The starting design is an antibody Fv set against a MarR family transcriptional regulator from Alistipes. All structures and outcomes here are computed, and every judgment of binding rests on a prediction rather than a measurement.

Target: MILKPLHIRFLAAMQNIVEDKKARRVVPSAALSMELVHFLKLSRAEVERIGAELATAGEISTGDTINQKYYKPSNE

Starting design: VH: QVQLVESGPGLVQPSQSLSITCTVSGFSLNNNYIHWVRQSPGKGLEWLGVILHGGNLNYNAAFISRLSITKDNSKSQVFFKMNSLQPNDTAVYYCDRGENYFIGGDYWGQGTLVTVSA VL: DVLMTQSPLSLPVSLGDQASISCRSSQTLDLGYVFIYVEWYLQKPGQSPKLLIYKVSKRAYGVPDRFSGSGSGTDFTLKISRVEAEDLGVYYCFQGYLLTLTFGGGTKLEIK

Predicted structure:
């Protein structure tokens, strides 16, 4: 698909969070829903909708933690 | 050894379409991003768009109405098509490998000169 | 779109000189994130551009330590501590952070 501005913003924030966690050796090195909420200044519902769209499009992987979703590049 | 090679028509008539093939080796298109960039004397380096490892796209807004990028992962090929060429589209066209969306090319093809006749 | 403005346009040097190239963005590239996606490229005559510096200050593989990058906000700098003949060519800055990826206009490093 052609990425929309919100997809691009999501990918930028996710990539920054993942790379920061890798540099700090935080495992798992994935961006959490609420981290993306803070970064993007969007609602959790909007973040999780955009994340689901990008996951369906094959660019990211998503899964569940105890209380929120996580996101990372699908080629990791 | 990582390599990218652009193959294009050389000369294009005004208002015609441009098709360029980027053939890659030494890495997988399933794991890498391919950016398209052109270079002209009047405008220097211009980013045109990117195809991500999942096949999703971002185009430069100035080109989105006439640009189409596709790929065939099994053939290690990325296809660039631009419509309605004019003489100011004369440039060297490059494909380059991006490690992620936001890091530009660590490896570039040699480029292919495309001349749009006046 | 984010405009990247380089100065100087041409930089004549003698071999062994220190060189400094400036790049200014039309918008801040520092949004409080850990990483800023600013890159520097060298294009030698007849060649494609080659990545020198990424994430403002990190040297790409095989790039000599006489190359250094720095900056934040809207102002970014590439320095060459001692210019060698192989360093001659056109230098481009690049931003990859905001929605459209953009290059600077270039700085030609040449022997005076």
């Amino acid at each position: 698909m052609i990425l929309k501005p919100l997809h691009i913003r999501f990918l930028a924030a996710m990539q920054n969070i993942v790379e920061d966690k890798k540099a700090r050796r935080v495992v798992p090195s994935a961006a959490l829903s609420m981290e993306l909420v803070h970064f993007l200044k969007l609602s959790r519902a909007e973040v999780e909708r955009i994340g689901a769209e990008l996951a369906t499009a094959g660019e990211i992987s998503t899964g569940d933690t105890i209380n929120q979703k996580y996101y990372k590049p699908s080629n990791e | 050894q990582v390599q990218l090679v652009e193959s294009g028509p050389g000369l294009v008539q005004p208002s015609q379409s441009l098709s360029i093939t980027c053939t890659v080796s030494g890495f997988s298109l399933n794991n890498n991003y391919i950016h398209w960039v052109r270079q002209s004397p009047g405008k220097g380096l211009e980013w045109l768009g990117v195809i991500l490892h999942g096949g999703n796209l971002n185009y430069n807004a100035a080109f989105i109405s006439r640009l189409s990028i596709t790929k065939d992962n099994s053939k290690s090929q990325v296809f660039f098509k631009m419509n309605s060429l004019q003489p100011n589209d004369t440039a060297v066209y490059y494909c380059d490998r991006g490690e992620n969306y936001f890091i530009g090319g660590d490896y570039w093809g040699q480029g292919t000169l495309v001349t749009v006749s006046a | 779109d984010v405009l990247m403005t380089q100065s100087p346009l041409s930089l004549p040097v003698s071999l062994g000189d220190q060189a400094s190239i400036s790049c200014r963005s039309s918008q801040t590239l520092d949004l409080g994130y850990v990483f800023i996606y600013v890159e520097w490229y060298l294009q030698k005559p007849g060649q494609s551009p080659k990545l020198l510096i990424y994430k403002v200050s990190k040297r790409a593989y095989g790039v000599p330590d006489r190359f250094s990058g720095s900056g934040s906000g809207t102002d970014f700098t590439l320095k060459i501590s001692r210019v060698e003949a192989e360093d001659l060519g056109v230098y481009y800055c690049f931003q990859g952070y905001l929605l459209t990826l953009t290059f600077g206009g270039g700085t030609k490093l040449e022997i005076k």

Numbering is sequential along each chain. The heavy-chain CDR-H2 loop pairs backbones with target Met1 and Leu3 and clusters hydrogen bonds around target Glu59. CDR-H3 lies on the target helix bearing Ile8, Leu11, Ala12 and Gln15. Farther along, light-chain CDR-L1 covers target Asn16, Glu19 and Asp20, and light-chain Lys55 forms a salt bridge with Glu19. This design is the current lead as we begin.

## Mutant 1

What happens with heavy-chain Gly54→Ala and light-chain Val34→Ile?

Result: The predicted effect is neutral, so the current lead stays. Ala54 keeps its backbone hydrogen bond to target Glu59 and adds packing there and on Gly58. Ile34 extends its packing from target Asp20 to Asn16 and Phe39. The extra contact brings no evident benefit.

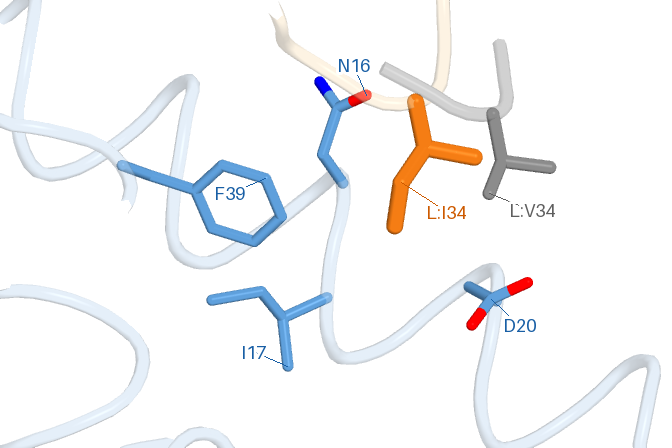
Light-chain Val34→Ile near target Asn16, Asp20 and Phe39, with the old side chain gray, the new one orange and target residues blue. Here and below, any dashes link polar atoms that lie close in one sampled model; only those that persist from model to model count as bonds in the text.

## Mutant 2

How does the design respond to heavy-chain Asn31→Phe and Tyr101→Phe?

Result: Again the predicted effect is neutral, and neither substitution is kept. In CDR-H1, Phe31 retains the backbone bond to target Asn75 and also rests against it. Without its hydroxyl, the CDR-H3 ring at 101 trades target Ile8 for Gln15.

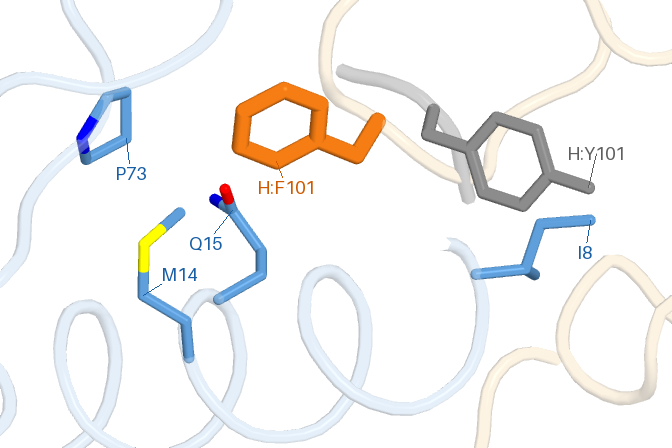
Heavy-chain Tyr101→Phe near target Ile8 and Gln15.

## Mutant 3

What about heavy-chain His53→Leu with light-chain Leu101→Phe?

Result: The predicted effect is positive, and this mutant becomes the current lead. His53 bonded to the backbone of target Glu59. Leu53 bonds to that residue through its own backbone and still lies against target Asn75, so a polar side chain seems unnecessary here. Light-chain position 101, in CDR-L3, has no lasting target contact before or after. The contacts reveal neither the cause of the gain nor which substitution supplies it.

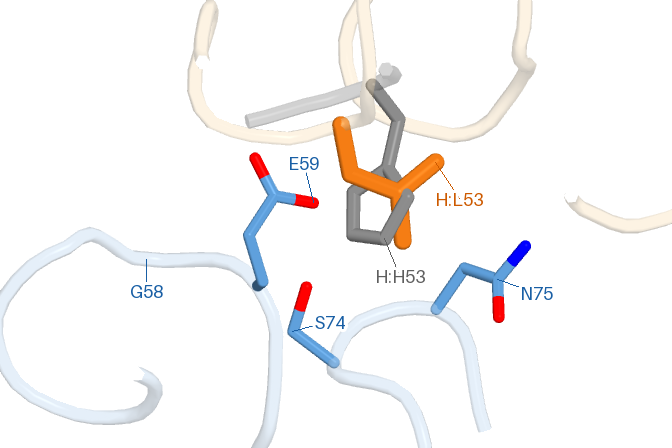
Heavy-chain His53→Leu near target Glu59 and Asn75.

## Mutant 4

Where do heavy-chain Leu52→Asn and light-chain Leu99→Phe take the design?

Result: The pair has a strongly negative predicted effect and is dropped. Leu52 bridged target Leu3 and Glu59. Asn52 gains a hydrogen bond to Glu59 but leaves Leu3, while heavy-chain Leu53 and Gly54 lose their backbone bonds to Glu59. In CDR-L3, Phe99 spreads from target Ile8 onto Pro5 and Arg9. Losing a hydrophobic support may unsettle CDR-H2, though the added ring could also be responsible.

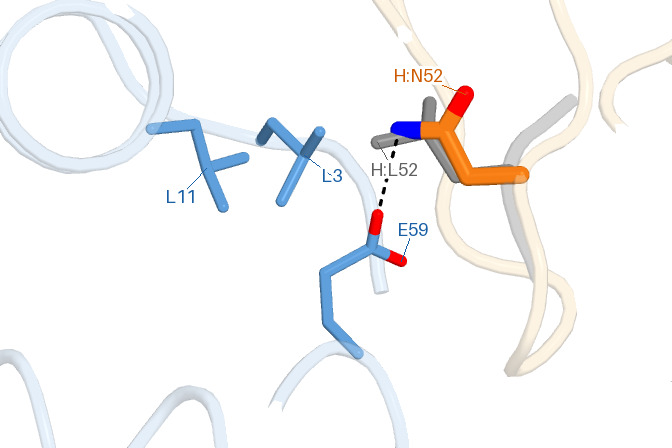
Heavy-chain Leu52→Asn near target Leu3, Leu11 and Glu59.

## Mutant 5

How do heavy-chain Leu53→Ser and light-chain Leu99→Gln fare?

Result: Their predicted effect is negative, leaving the current lead in place. Ser53 loses both the bond to target Glu59 and the packing on Asn75, and Gln99 only grazes target Pro5 and Ile8. Both substitutions replace leucine with a polar residue, and the lost packing is a plausible cost.

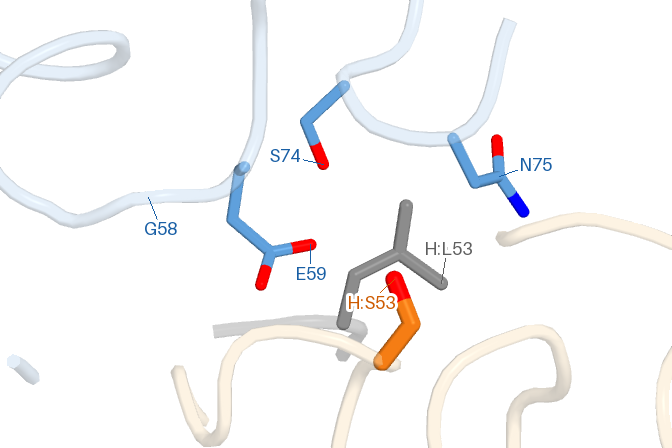
Heavy-chain Leu53→Ser near target Glu59 and Asn75.

## Mutant 6

What follows from light-chain Val34→Gly and Tyr37→Phe?

Result: The predicted effect is negative, and both are discarded. Gly34 gives up valine's packing on target Asp20 and its backbone bond to Asn16. Phe37 rests on target Asn16 but lacks the hydroxyl that bonded to Glu19. Either loss could loosen CDR-L1's hold on this polar stretch.

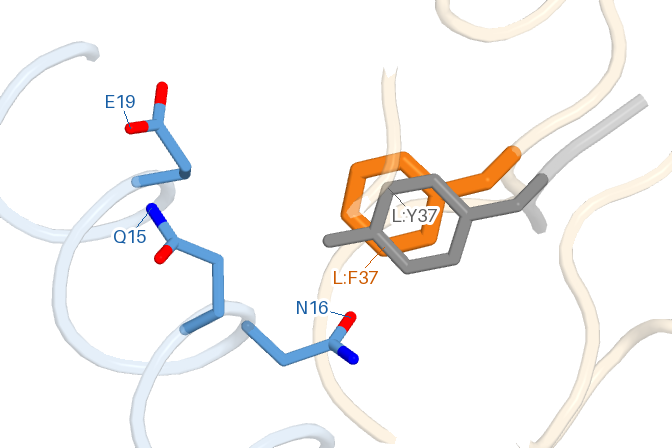
Light-chain Tyr37→Phe near target Gln15, Asn16 and Glu19.

## Mutant 7

What do heavy-chain Gly54→Leu and light-chain Leu99→Tyr do together?

Result: The predicted effect comes out negative, so the current lead stands. Leu54 keeps the backbone bond to target Glu59 and adds contact with Gly58, but heavy-chain Asn56 slips off target Leu3. Tyr99, like phenylalanine earlier, covers target Pro5, Ile8 and Arg9. Bulk at either site may shift the surrounding loops.

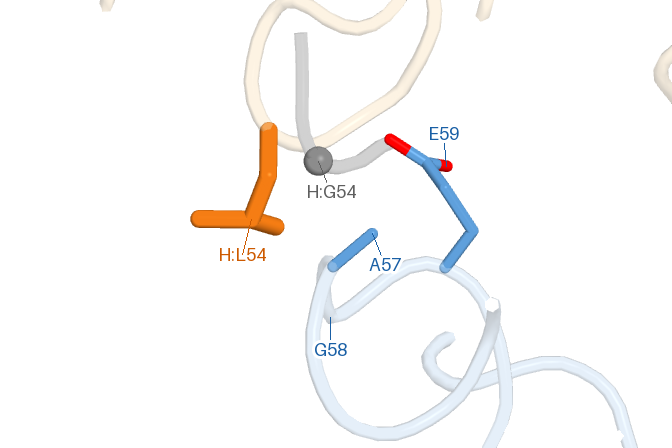
Heavy-chain Gly54→Leu near target Ala57, Gly58 and Glu59.

## Mutant 8

What happens with heavy-chain Tyr101→Pro and light-chain Leu99→Pro?

Result: This mutant's predicted effect is positive, making it the current lead. Tyr101 had only been brushing target Ile8, which Leu99 packed against, and the prolines merely skim target Gln15 and Pro5, respectively. The gains appear elsewhere: heavy-chain Phe102 now engages target Ile8 and Leu11, and heavy-chain framework residue Ile64 reaches target Ile2. Compact, rigid prolines may shape the CDR3 loops and make room for Phe102, though their contributions cannot be separated.

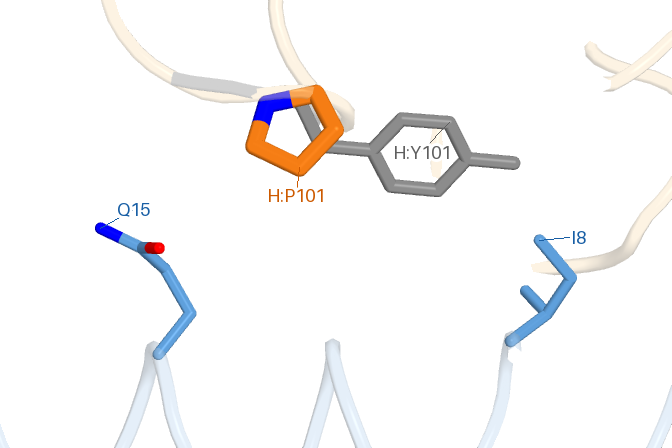
Heavy-chain Tyr101→Pro near target Ile8 and Gln15.

## Mutant 9

How does the design take heavy-chain Tyr33→Trp and Leu57→Tyr?

Result: The predicted effect is strongly negative, and neither is carried forward. In CDR-H1, Trp33 reaches target Leu11, whereas tyrosine only skirted Glu59, Pro73 and Asn75. Tyr57 preserves the backbone pairing and adds packing on target Met1. However, heavy-chain Tyr59 loses target Ile2 and light-chain Tyr33 loses target Ala12, suggesting that the larger side chains displace established contacts.

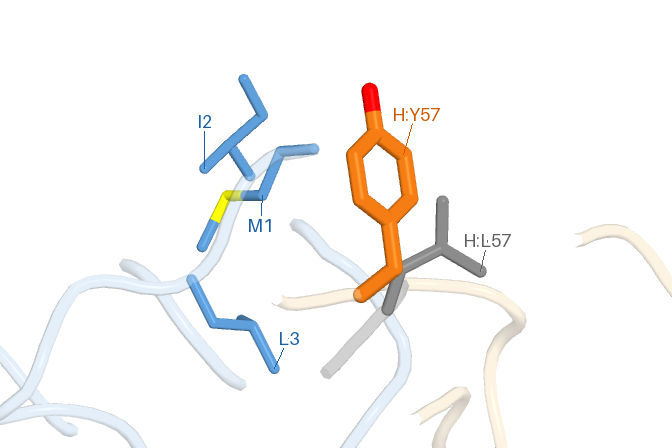
Heavy-chain Leu57→Tyr near target Met1, Ile2 and Leu3.

## Mutant 10

What comes of heavy-chain Tyr33→Phe with light-chain Gly32→Pro?

Result: A negative predicted effect leaves the current lead unchanged. Heavy-chain position 33 remains on the fringe of target Glu59 and Asn75, and light-chain position 32, in CDR-L1, on the fringe of target Phe39. These nearly unchanged contacts do not explain the decline.

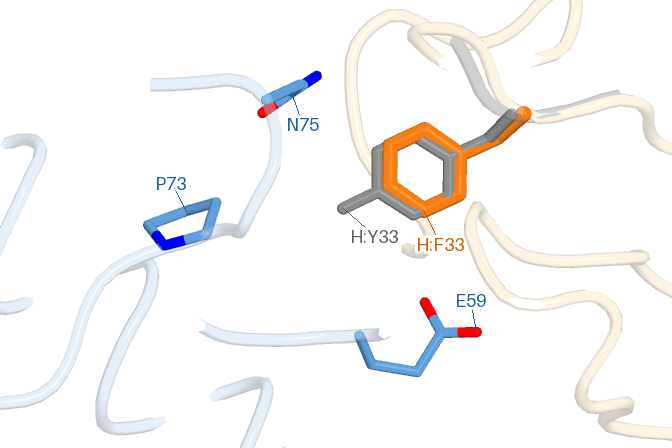
Heavy-chain Tyr33→Phe near target Glu59, Pro73 and Asn75.

## Mutant 11

What if heavy-chain Gly54→Ala is paired with heavy-chain Phe102→Pro?

Result: The predicted effect is strongly negative, and the mutant is set aside. Phe102 covered target Ile8, Leu11 and Ala12, while Pro102 holds no steady contact. Heavy-chain Asn100 also loses its bond to target Glu19. Ala54 keeps its backbone bond and was tolerated in mutant 1, so uncovering the hydrophobic patch is the likelier cause.

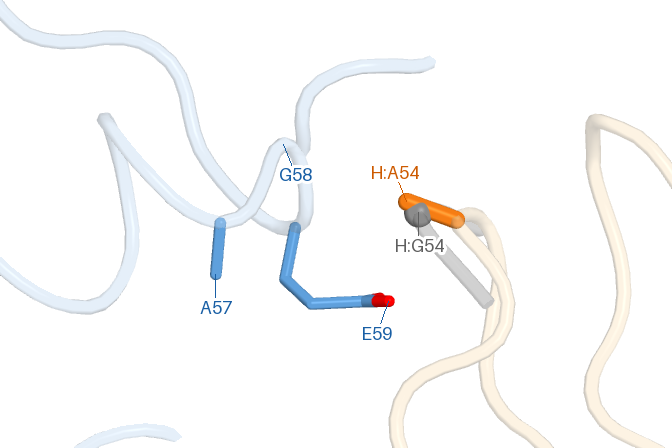
Heavy-chain Gly54→Ala near target Ala57, Gly58 and Glu59.

## Mutant 12

And heavy-chain Phe102→Pro with heavy-chain Asn31→Ser?

Result: Here the predicted effect is negative, and the current lead stays. Ser31 keeps the backbone bond to target Asn75 but no longer packs there. Pro102 again leaves the helix, and heavy-chain Asn100 again loses target Glu19. The same losses with two different partners strengthen the case that Phe102 anchors CDR-H3.

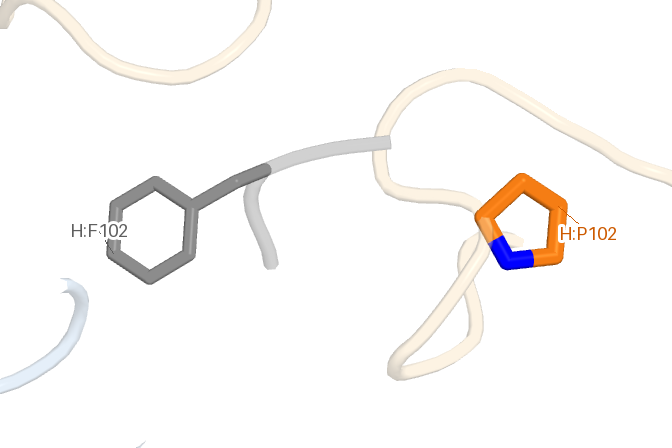
Heavy-chain Phe102→Pro, with the old binder laid onto the new pose and no target residue close enough to draw.

## Mutant 13

What do heavy-chain Asn100→Ser and light-chain Tyr33→Phe change?

Result: Their predicted effect is neutral, so they are not adopted. Ser100 stays against target Gln15 but drops the bond to Glu19, while light-chain Tyr37 gains one there, perhaps compensating. Phe33 covers target Ala12, Ala13, Asn16 and Phe39 just as tyrosine did, suggesting that the ring does the work.

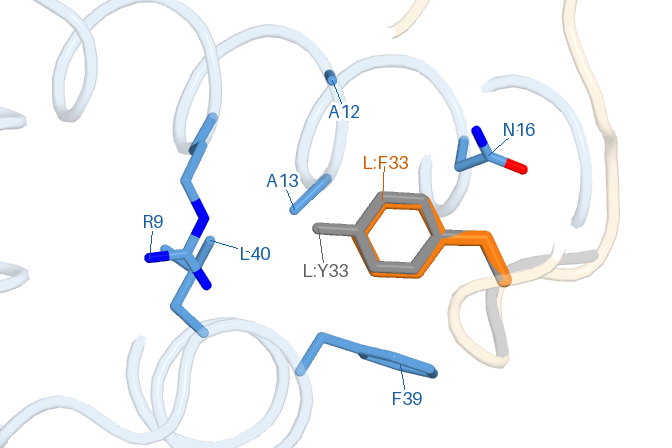
Light-chain Tyr33→Phe near target Ala12, Ala13, Asn16 and Phe39.

## Mutant 14

How do heavy-chain Gly54→Phe and Asn100→Tyr compare with the current lead?

Result: The predicted effect is negative, and both are dropped. Phe54 adds packing on target Gly58 and Glu59, and Tyr100 maintains the contacts with target Gln15 and Glu19. Meanwhile, heavy-chain Asn31 and Leu53 both lose target Asn75. As with leucine, a large residue at 54 may disturb its neighbors, although Tyr100 could contribute.

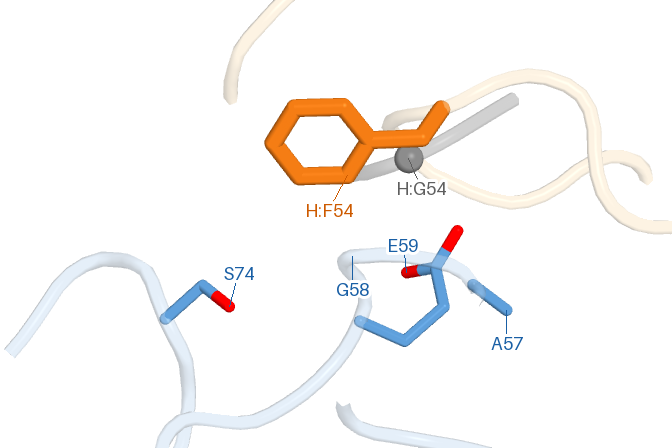
Heavy-chain Gly54→Phe near target Gly58, Glu59 and Ser74.

## Mutant 15

What happens with heavy-chain Asn56→Ser and light-chain Phe35→Leu?

Result: The predicted effect is neutral, and the current lead remains. Ser56 loses the bonds to the backbones of target Met1 and Ala57 but still bonds to Glu59, as heavy-chain Gly55 now does too. Leu35 keeps target Asn16 and Glu19 while releasing Asp20. Smaller side chains seem tolerable here, perhaps because the central contacts survive.

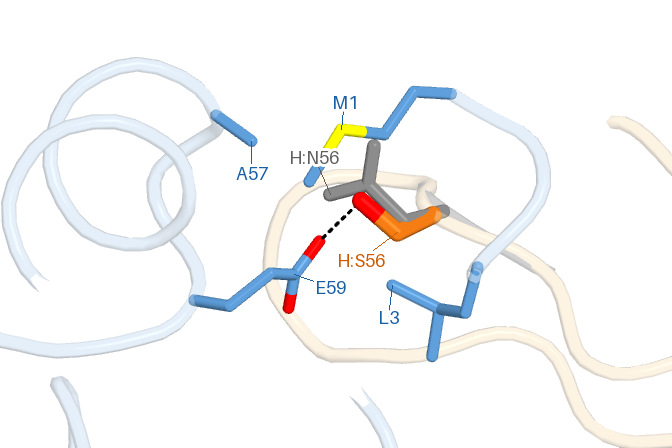
Heavy-chain Asn56→Ser near target Met1, Leu3, Ala57 and Glu59.

## What this target wants

Mutant 8 is the best design overall, predicted to improve on the start and modelled with a confident interface. It carries heavy-chain His53→Leu and Tyr101→Pro, plus light-chain Leu99→Pro and Leu101→Phe.

Final design: VH: QVQLVESGPGLVQPSQSLSITCTVSGFSLNNNYIHWVRQSPGKGLEWLGVILLGGNLNYNAAFISRLSITKDNSKSQVFFKMNSLQPNDTAVYYCDRGENPFIGGDYWGQGTLVTVSA VL: DVLMTQSPLSLPVSLGDQASISCRSSQTLDLGYVFIYVEWYLQKPGQSPKLLIYKVSKRAYGVPDRFSGSGSGTDFTLKISRVEAEDLGVYYCFQGYLPTFTFGGGTKLEIK

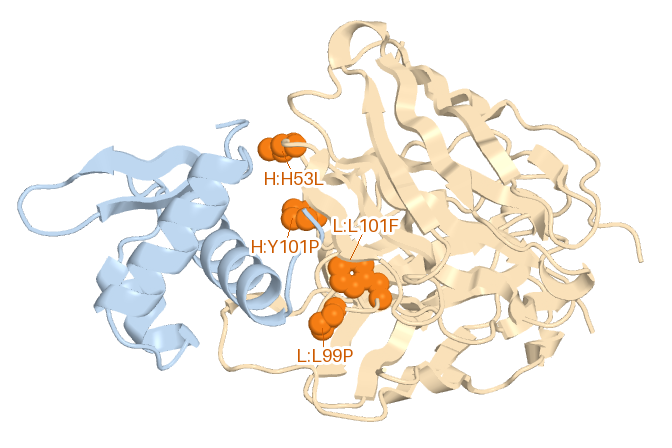
The whole final complex, with the target pale blue, the binder pale orange and side chains that differ from the start as orange spheres.

Because substitutions came in pairs, individual preferences remain inferences. On the heavy chain, the predictions favor a large hydrophobic side chain at 102 over target Ile8, Leu11 and Ala12. They also favor leucines at 52, 53 and 57 and a small residue at 54, preserving backbone bonds to target Met1, Leu3 and Glu59.

On the light chain, they favor an aromatic ring at 33, valine or isoleucine at 34, and Tyr37's hydroxyl near target Asn16 and Glu19. The Lys55 salt bridge persists but was never varied. Prolines at heavy-chain 101 and light-chain 99 are favored together.

The predictions argue against proline at heavy-chain 102, asparagine at heavy-chain 52, serine at heavy-chain 53, and added bulk at heavy-chain 33 and 57 or light-chain 99. Large residues at heavy-chain 54 also fare poorly, with their new contacts coming alongside the loss of established ones.